The site poses a problem of mixed chemistry: a helix and its neighbouring strands and loops present nonpolar side chains among serines, charged groups and exposed backbone. A binder has to cover the greasy patches without burying polar groups unpaired. The target is a PepSY domain-containing protein from Archangium, possibly a single domain of it, and the binder is a helical minibinder of 90 residues. All structures and binding outcomes here are computed, so experiments might show something different.

Target sequence: MYPEPPNSVQQELGYRDVVRIGQEYAVSSGYDVVEVAEAVQVRPNYWRIRFGLAPQGSGRLLDVEFDQAQRQVVGSTEVGGAAGRVTPGP

Starting design: LSEAEREARRLVRAIAASGDSIRIMNTINVLKNHGDDPEKVRKMAENTKKRYPDDPDYQRLYDFLLKNRDDPEIIRFLIRELERVEAAMQ

Computed backbone of the complex, before any changes:
Amino acid sequence: MYPEPPNSVQQELGYRDVVRIGQEYAVSSGYDVVEVAEAVQVRPNYWRIRFGLAPQGSGRLLDVEFDQAQRQVVGSTEVGGAAGRVTPGP
Amino acid sequence: LSEAEREARRLVRAIAASGDSIRIMNTINVLKNHGDDPEKVRKMAENTKKRYPDDPDYQRLYDFLLKNRDDPEIIRFLIRELERVEAAMQ
């Protein structure tokens, strides 16, 4: 494995940065985000950000997955509001 | 450089001056995911302009995207220019 040349300053991404990344991606993709339900680091450098979608209280959710090492949103999945049912994307 | 490519460079230089590398990364992510579909580019530009109306340099960038959404070579050129300025910020 060939190591990358030094990038002597890597910007560490905190919770607020990750939420901003996910929200801007969701808005740009056409979703009407009304709240941040959660943001969790599901493994090192990998985040799942869950947003509530309009209308408020509808139970519609969007999961955005962000790979911090690649600095890339790798997918998004809309999940329904039906009780006990979640439809994860690929 | 074509006239559109010169305009793209001026726009990218203007948004790079803000120092907001996270928003630039997100613009790259959205363009890489949706930039090959002119209708998705239209929706992205229109939605983002409405949501963030106080960003005049980005407003001009989104107008450029609307004008050039059917030209994938220009969209790829814009992505490369954005990547270059993002890397220089790190």

Substitutions are always in the binder. Each step modifies the running best, which at first is the starting design.

## Step 1: Asp20 and Met44

Glutamate goes in place of Asp20, which forms a salt bridge with target Arg20, and glutamine in place of Met44, which rests on target Ser28. Should these be adopted, the target is predicted to be held far more weakly. No reliable pose emerges, so contacts cannot explain the loss. The starting design stays.

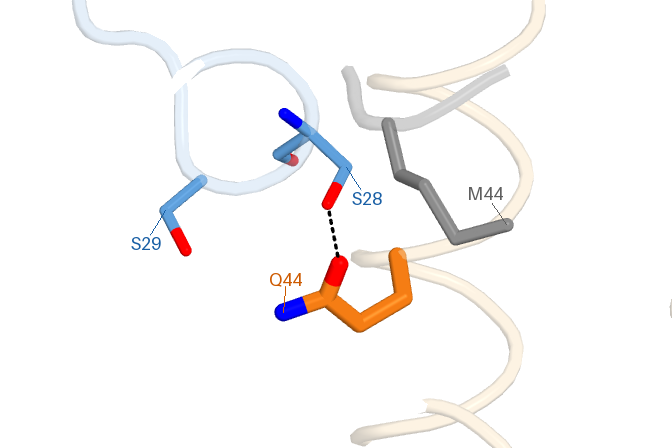
Glutamine in place of Met44 near target Ser28 and Ser29, with the old side chain gray, the new one orange and target residues blue. In every panel, a dashed line is a polar contact in that particular model; the text follows the consensus of the predictions, so the two can differ.

## Step 2: Arg23 and Met25

Tryptophan goes in place of Arg23, which grazes target Arg20 and Glu24, and aspartate in place of Met25, which lies against target Ile21, Phe66 and Arg71. Computed against the running best, the outcome is strongly negative for binding. The binder's placement is uncertain, but a carboxylate beside a largely nonpolar patch is plausibly costly.

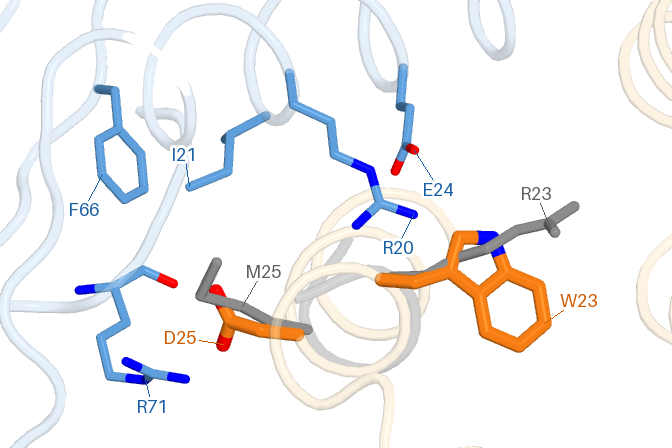
Tryptophan in place of Arg23 and aspartate in place of Met25, overlaid on the earlier pose near target Ile21, Glu24 and Phe66.

## Step 3: Thr48 and Arg51

Valine goes in place of Thr48, which just reaches target Ser28, and tyrosine in place of Arg51, which leans on target Val27. Predicted affinity stands far above that of the running best, and both substitutions carry forward. Val48 settles against target Ser28, and Tyr51 covers target Val27. Binder Arg23 gains a salt bridge to target Glu24, while binder Asn26 moves its hydrogen bond from that glutamate to the backbone of target Ile21. Less polar side chains probably suit this stretch of helix, though neither substitution can be credited alone.

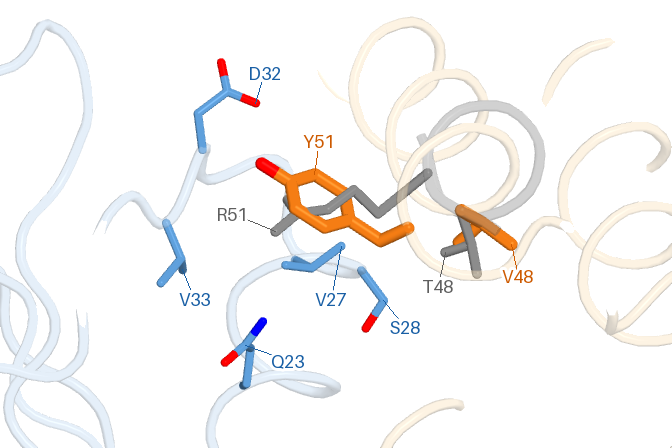
Tyrosine in place of Arg51 and valine in place of Thr48, near target Val27, Ser28 and Asp32.

## Step 4: Glu3, Arg23 and Lys40

Alanine goes in place of Glu3, which has no steady contact; leucine in place of Arg23, now paired with target Glu24; and arginine in place of Lys40, which brushes target Ser29 and Tyr31. Introduce these and the prediction is a decline in binding. Arg40 hydrogen-bonds to the backbone of target Ser29, but Leu23 finds no steady partner. Losing the charge pair may outweigh the new bond.

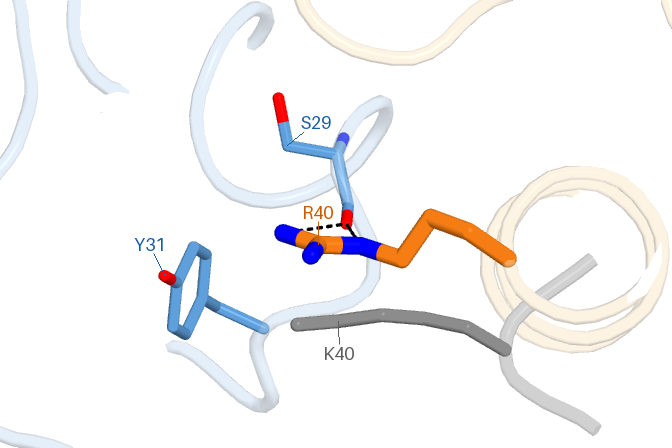
Arginine in place of Lys40, near target Ser29 and Tyr31.

## Step 5: Ser21 and Arg23

Glutamate goes in place of Ser21, which skims target Arg71, and leucine again in place of Arg23, the partner of target Glu24. The modelled variant behaves as a severely compromised binder. Glu21 forms no salt bridge with target Arg71, and Leu23 only grazes target Arg20. A charge pair seems to be surrendered for little in return.

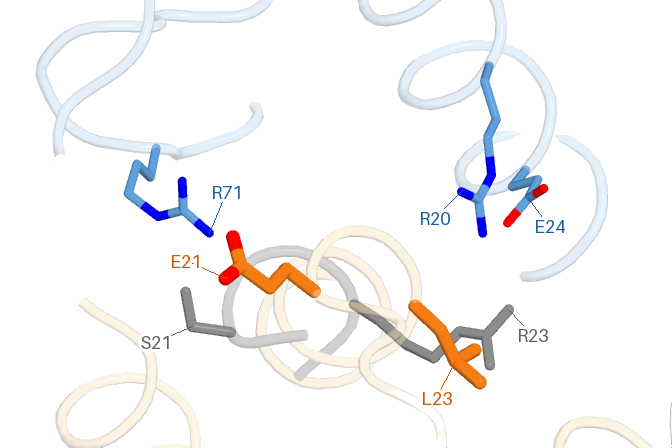
Leucine in place of Arg23 and glutamate in place of Ser21, near target Arg20, Glu24 and Arg71.

## Step 6: Arg23, Lys43 and Asn47

Serine goes in place of Arg23 and arginine in place of Lys43, residues that pair with target Glu24 and Asp32 respectively. Isoleucine goes in place of Asn47, which hydrogen-bonds to the target backbone at Val27 and Tyr31. Should all three be adopted, the expected hold on the target is much weaker. Without a dependable pose, the removal of Arg23 is only a suspect.

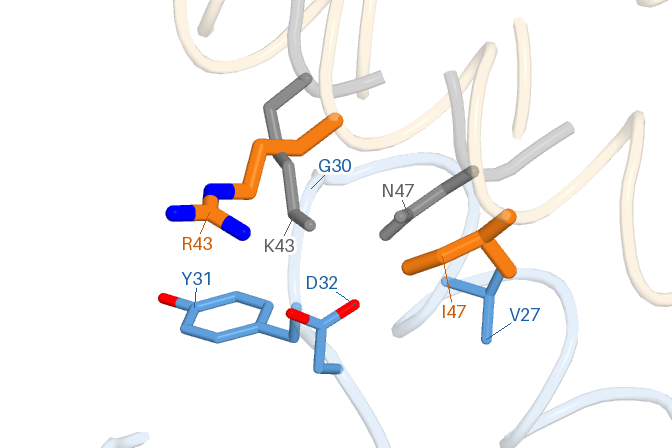
Isoleucine in place of Asn47 and arginine in place of Lys43, overlaid on the earlier pose near target Val27, Gly30 and Asp32.

## Step 7: Asn47 and Tyr52

Serine goes in place of both Asn47, with its bonds to the target backbone, and Tyr52, a loop residue lying against target Glu24. The computed outcome is strongly negative for binding. Ser47 still bonds to target Val27, but Ser52 loses steady contact, and the salt bridges to target Glu24 and Asp32 disappear. Serine is probably too short to replace the ring's packing.

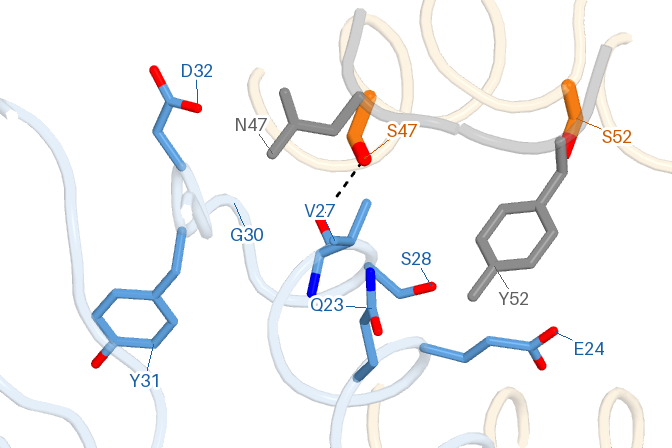
Serine in place of Asn47 and Tyr52, near target Glu24, Val27 and Tyr31.

## Step 8: Asn26 and Lys40

Lysine goes in place of Asn26, which bonds to the backbone of target Ile21 and touches target Tyr25. Tryptophan goes in place of Lys40, at the fringe of target Ser29 and Tyr31. Predicted affinity stands far below that of the running best. No trustworthy complex results; the larger side chains may not fit.

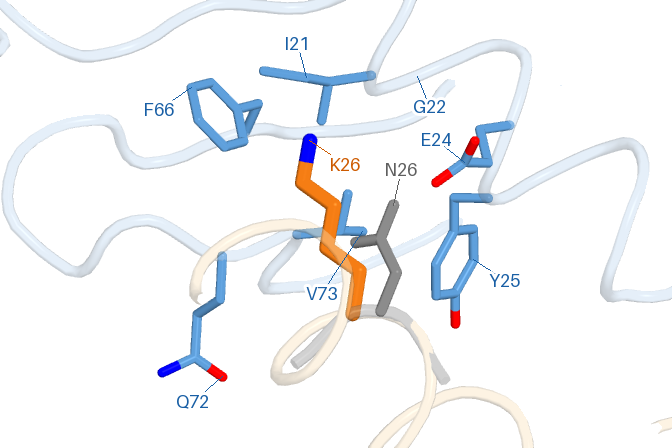
Lysine in place of Asn26, overlaid on the earlier pose near target Ile21, Glu24 and Tyr25.

## Step 9: Val30, His34 and Val48

Glutamine goes in place of Val30, which sits against target Tyr25 and Ser28, and of His34, which meets target Ser29. Lysine goes in place of Val48, also on target Ser28. Introduce these and modelled binding declines steeply. The pose is unresolved, though burying polar groups where the valines sat would likely be expensive.

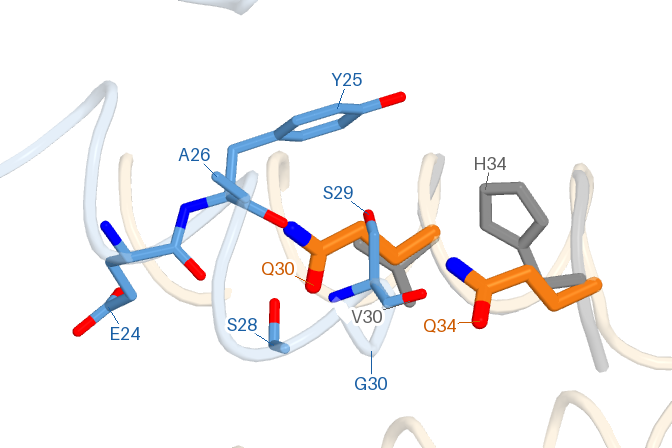
Glutamine in place of Val30 and His34, overlaid on the earlier pose near target Tyr25, Ser28 and Ser29.

## Step 10: Ile22, Asn26 and Met44

Tyrosine goes in place of Ile22, which contacts target Ile21 and Arg71, and of Met44, which covers target Ser28 and Ser29. Valine goes in place of Asn26, the backbone partner of target Ile21. The variant is predicted to be a much poorer binder. Tyr22 also reaches target Leu13 and Phe66, but Val26 cannot make the backbone bond and Tyr44 keeps only target Ser28. Broader packing at one spot apparently fails to repay losses elsewhere.

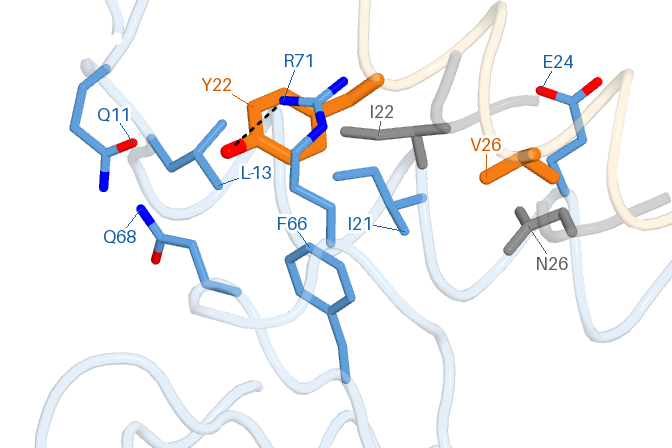
Tyrosine in place of Ile22 and valine in place of Asn26, near target Leu13, Ile21, Phe66 and Arg71.

## Step 11: Asn26 and Tyr51

Tyrosine goes in place of Asn26, beside target Ile21 and Tyr25, and tryptophan in place of Tyr51, on target Val27. Should these be adopted, the target is expected to be held far more weakly. With no reliable pose, crowding by the bulkier side chains remains a guess.

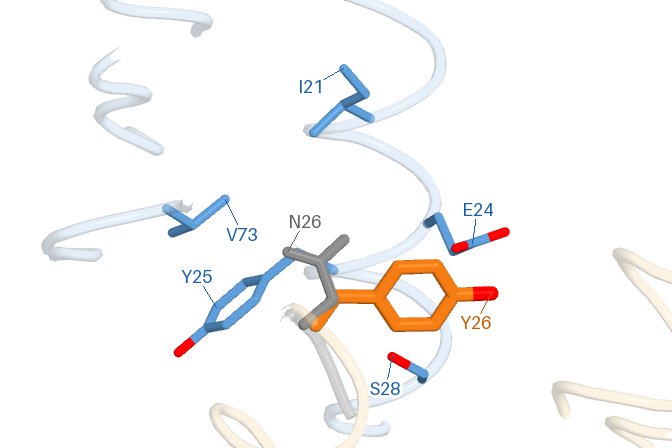
Tyrosine in place of Asn26, overlaid on the earlier pose near target Ile21, Glu24 and Tyr25.

## Step 12: Met25 and Lys40

Tryptophan goes in place of Met25, now resting on target Gln72, and alanine in place of Lys40, which brushes target Ser29 and Tyr31. Computed against the running best, the outcome is heavily negative. Trp25 lies against target Phe66 and Arg71, Ala40 has no steady contact, and binder Val48 leaves target Ser28. These changes do not readily explain so large a loss.

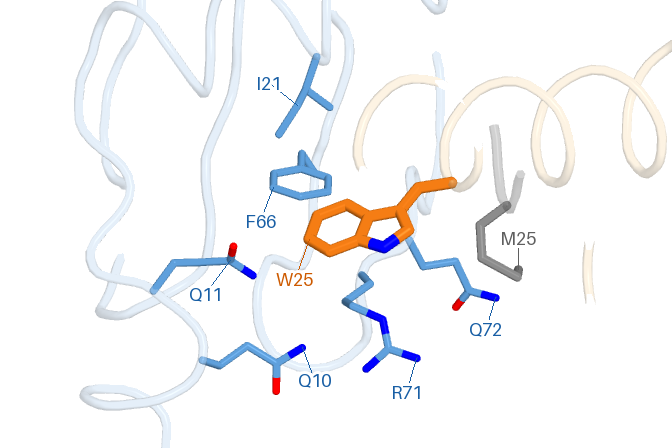
Tryptophan in place of Met25, near target Phe66, Arg71 and Gln72.

## Step 13: Asn26, Lys43 and Tyr51

Glycine goes in place of Asn26, bonded to target Ile21; tyrosine in place of Lys43, paired with target Asp32; and methionine in place of Tyr51, on target Val27. Modelled affinity stands far below that of the running best. The pose shifts: Gly26 hardly reaches the target, Tyr43 touches target Gly30 without a salt bridge, and Met51 meets target Glu24 and Val27. Glycine forfeits the bond to the target backbone and may also loosen the binder's second helix.

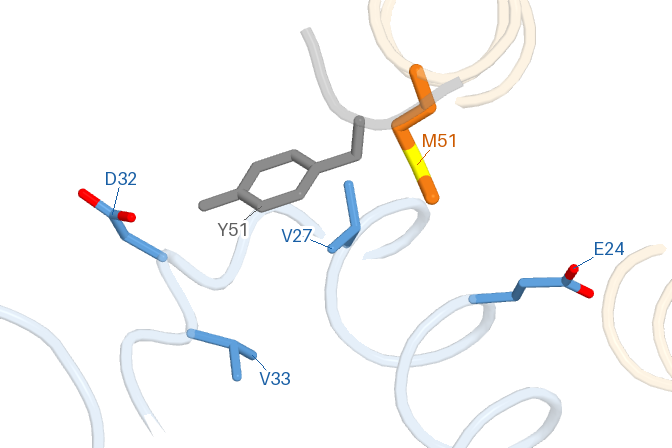
Methionine in place of Tyr51, near target Glu24, Val27 and Asp32.

## Step 14: His34 and Tyr52

Leucine goes in place of His34, on target Ser29, and lysine in place of Tyr52, on target Glu24. Introduce both and what you get is a large predicted decline in binding. Leu34 loses steady contact. Lys52 forms a salt bridge with target Glu24, but binder Arg23 loses its own and binder Asn26 lets go of the target backbone. The new charge pair seems merely to displace the old one.

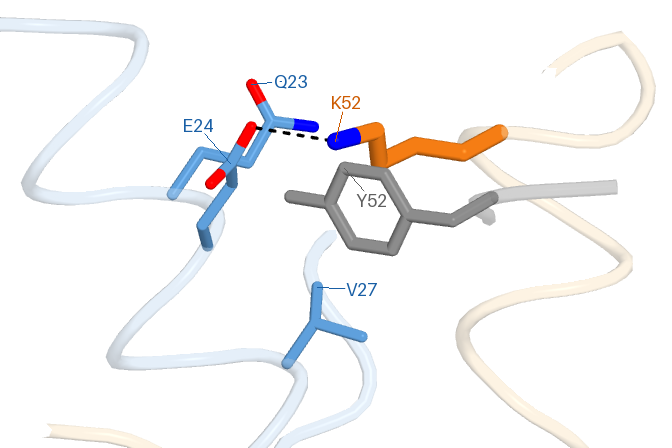
Lysine in place of Tyr52, near target Gln23, Glu24 and Val27.

## Step 15: Arg23 and Lys40

Glutamate goes in place of both Arg23, paired with target Glu24, and Lys40, near target Ser29 and Tyr31. The modelled variant behaves as a badly compromised binder. Its placement is uncertain, but repulsion between binder Glu23 and target Glu24 is a plausible contributor.

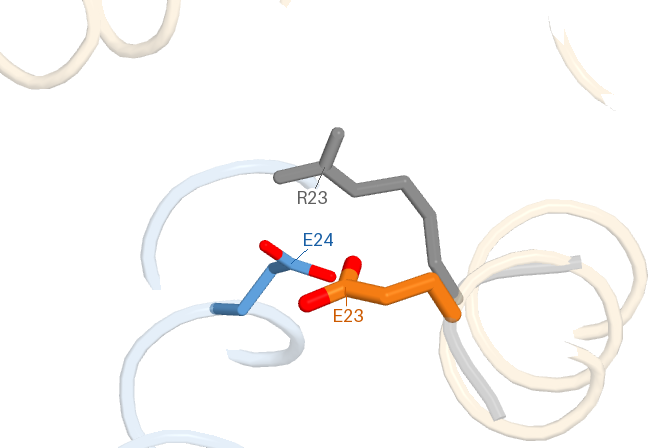
Glutamate in place of Arg23, overlaid on the earlier pose near target Glu24.

## Step 16: Thr27, Asn47 and Glu86

Glutamine goes in place of Thr27 and lysine in place of Glu86, neither currently in steady contact. Alanine goes in place of Asn47, bonded to the target backbone at Val27 and Tyr31. Should these be adopted, the target is predicted to be held more tightly, and all three carry forward.

Gln27 hydrogen-bonds to target Ser28, Ala47 fits against target Val27 and Gly30, and Lys86 has no steady partner. Binder Tyr51 and Tyr52 gain bonds to the target backbone at Val33 and Glu24 respectively, although binder Lys43 loses its salt bridge. The small alanine may let the third helix sit closer, but the individual contributions are not separated.

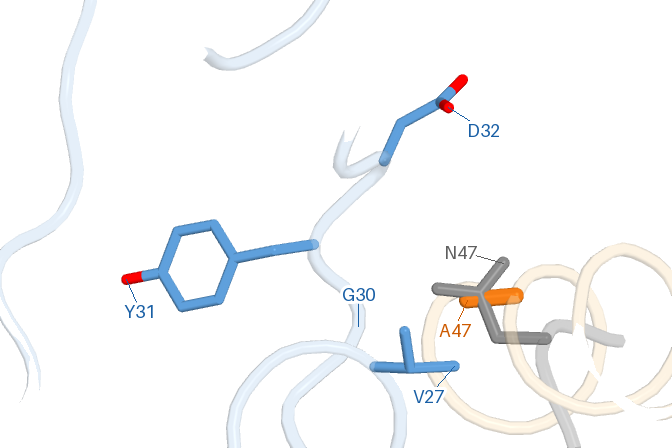
Alanine in place of Asn47, near target Val27, Gly30 and Tyr31.

## Step 17: Ile22, Gln27 and Val30

Glutamate goes in place of Ile22, which lies against target Ile21, Phe66 and Arg71; tyrosine in place of Gln27, bonded to target Ser28; and lysine in place of Val30, on target Tyr25 and Ser28. Predicted affinity stands far below that of the running best. No dependable pose is found, perhaps because charges now occupy nonpolar contact sites.

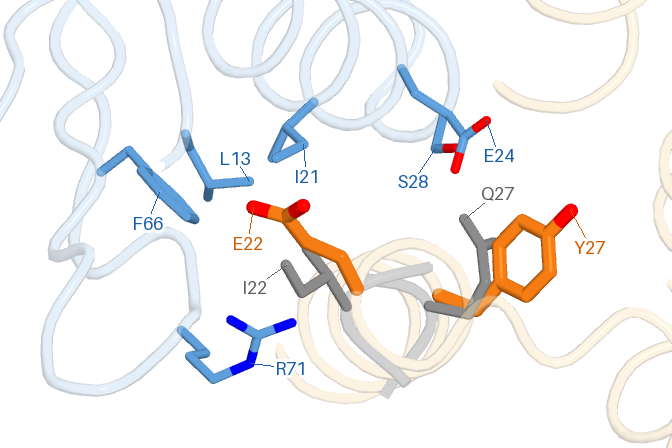
Glutamate in place of Ile22 and tyrosine in place of Gln27, overlaid on the earlier pose near target Ile21, Ser28 and Phe66.

## What the predictions favor

The overall best is the design from step 16, predicted to bind far better than the start. It carries Val48 and Tyr51 from step 3, together with Gln27, Ala47 and Lys86.

Final design: LSEAEREARRLVRAIAASGDSIRIMNQINVLKNHGDDPEKVRKMAEAVKKYYPDDPDYQRLYDFLLKNRDDPEIIRFLIRELERVKAAMQ

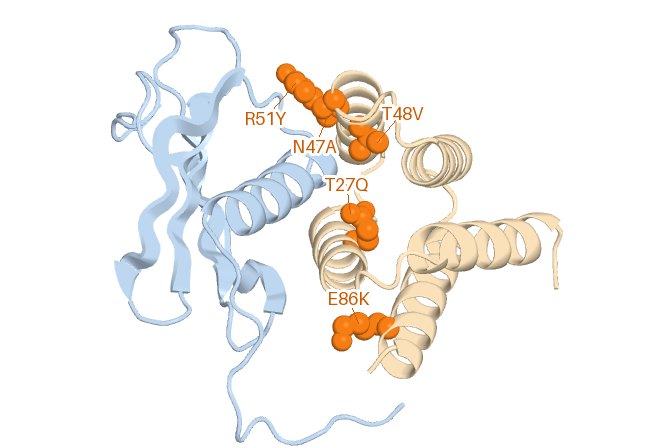
The final complex, with the target pale blue, the binder pale orange and side chains that differ from the start as orange spheres.

On the binder's second helix, the predictions favor nonpolar Ile22 against target Ile21 and Phe66, Met25 against target Gln72, and Val30 against target Tyr25. Among these sit polar residues with specific partners: Arg23 for target Glu24, Asn26 for the backbone of target Ile21, and Gln27 for target Ser28.

On the third helix and the following loop, they favor flexible Met44 across target Ser28 to Gly30, and small Ala47 with aromatic Tyr51 and Tyr52 around target Val27. Tyrosine offers both packing and hydrogen bonds to exposed backbone. Binder Lys50 supplies a positive charge for target Asp32.

Every step combines substitutions, so these preferences are inferences. The predictions argue against charges at binder positions 22, 25 and 30, against replacing Arg23 or Asn26, and against trading away the tyrosine rings, even when the replacement makes a new contact of its own.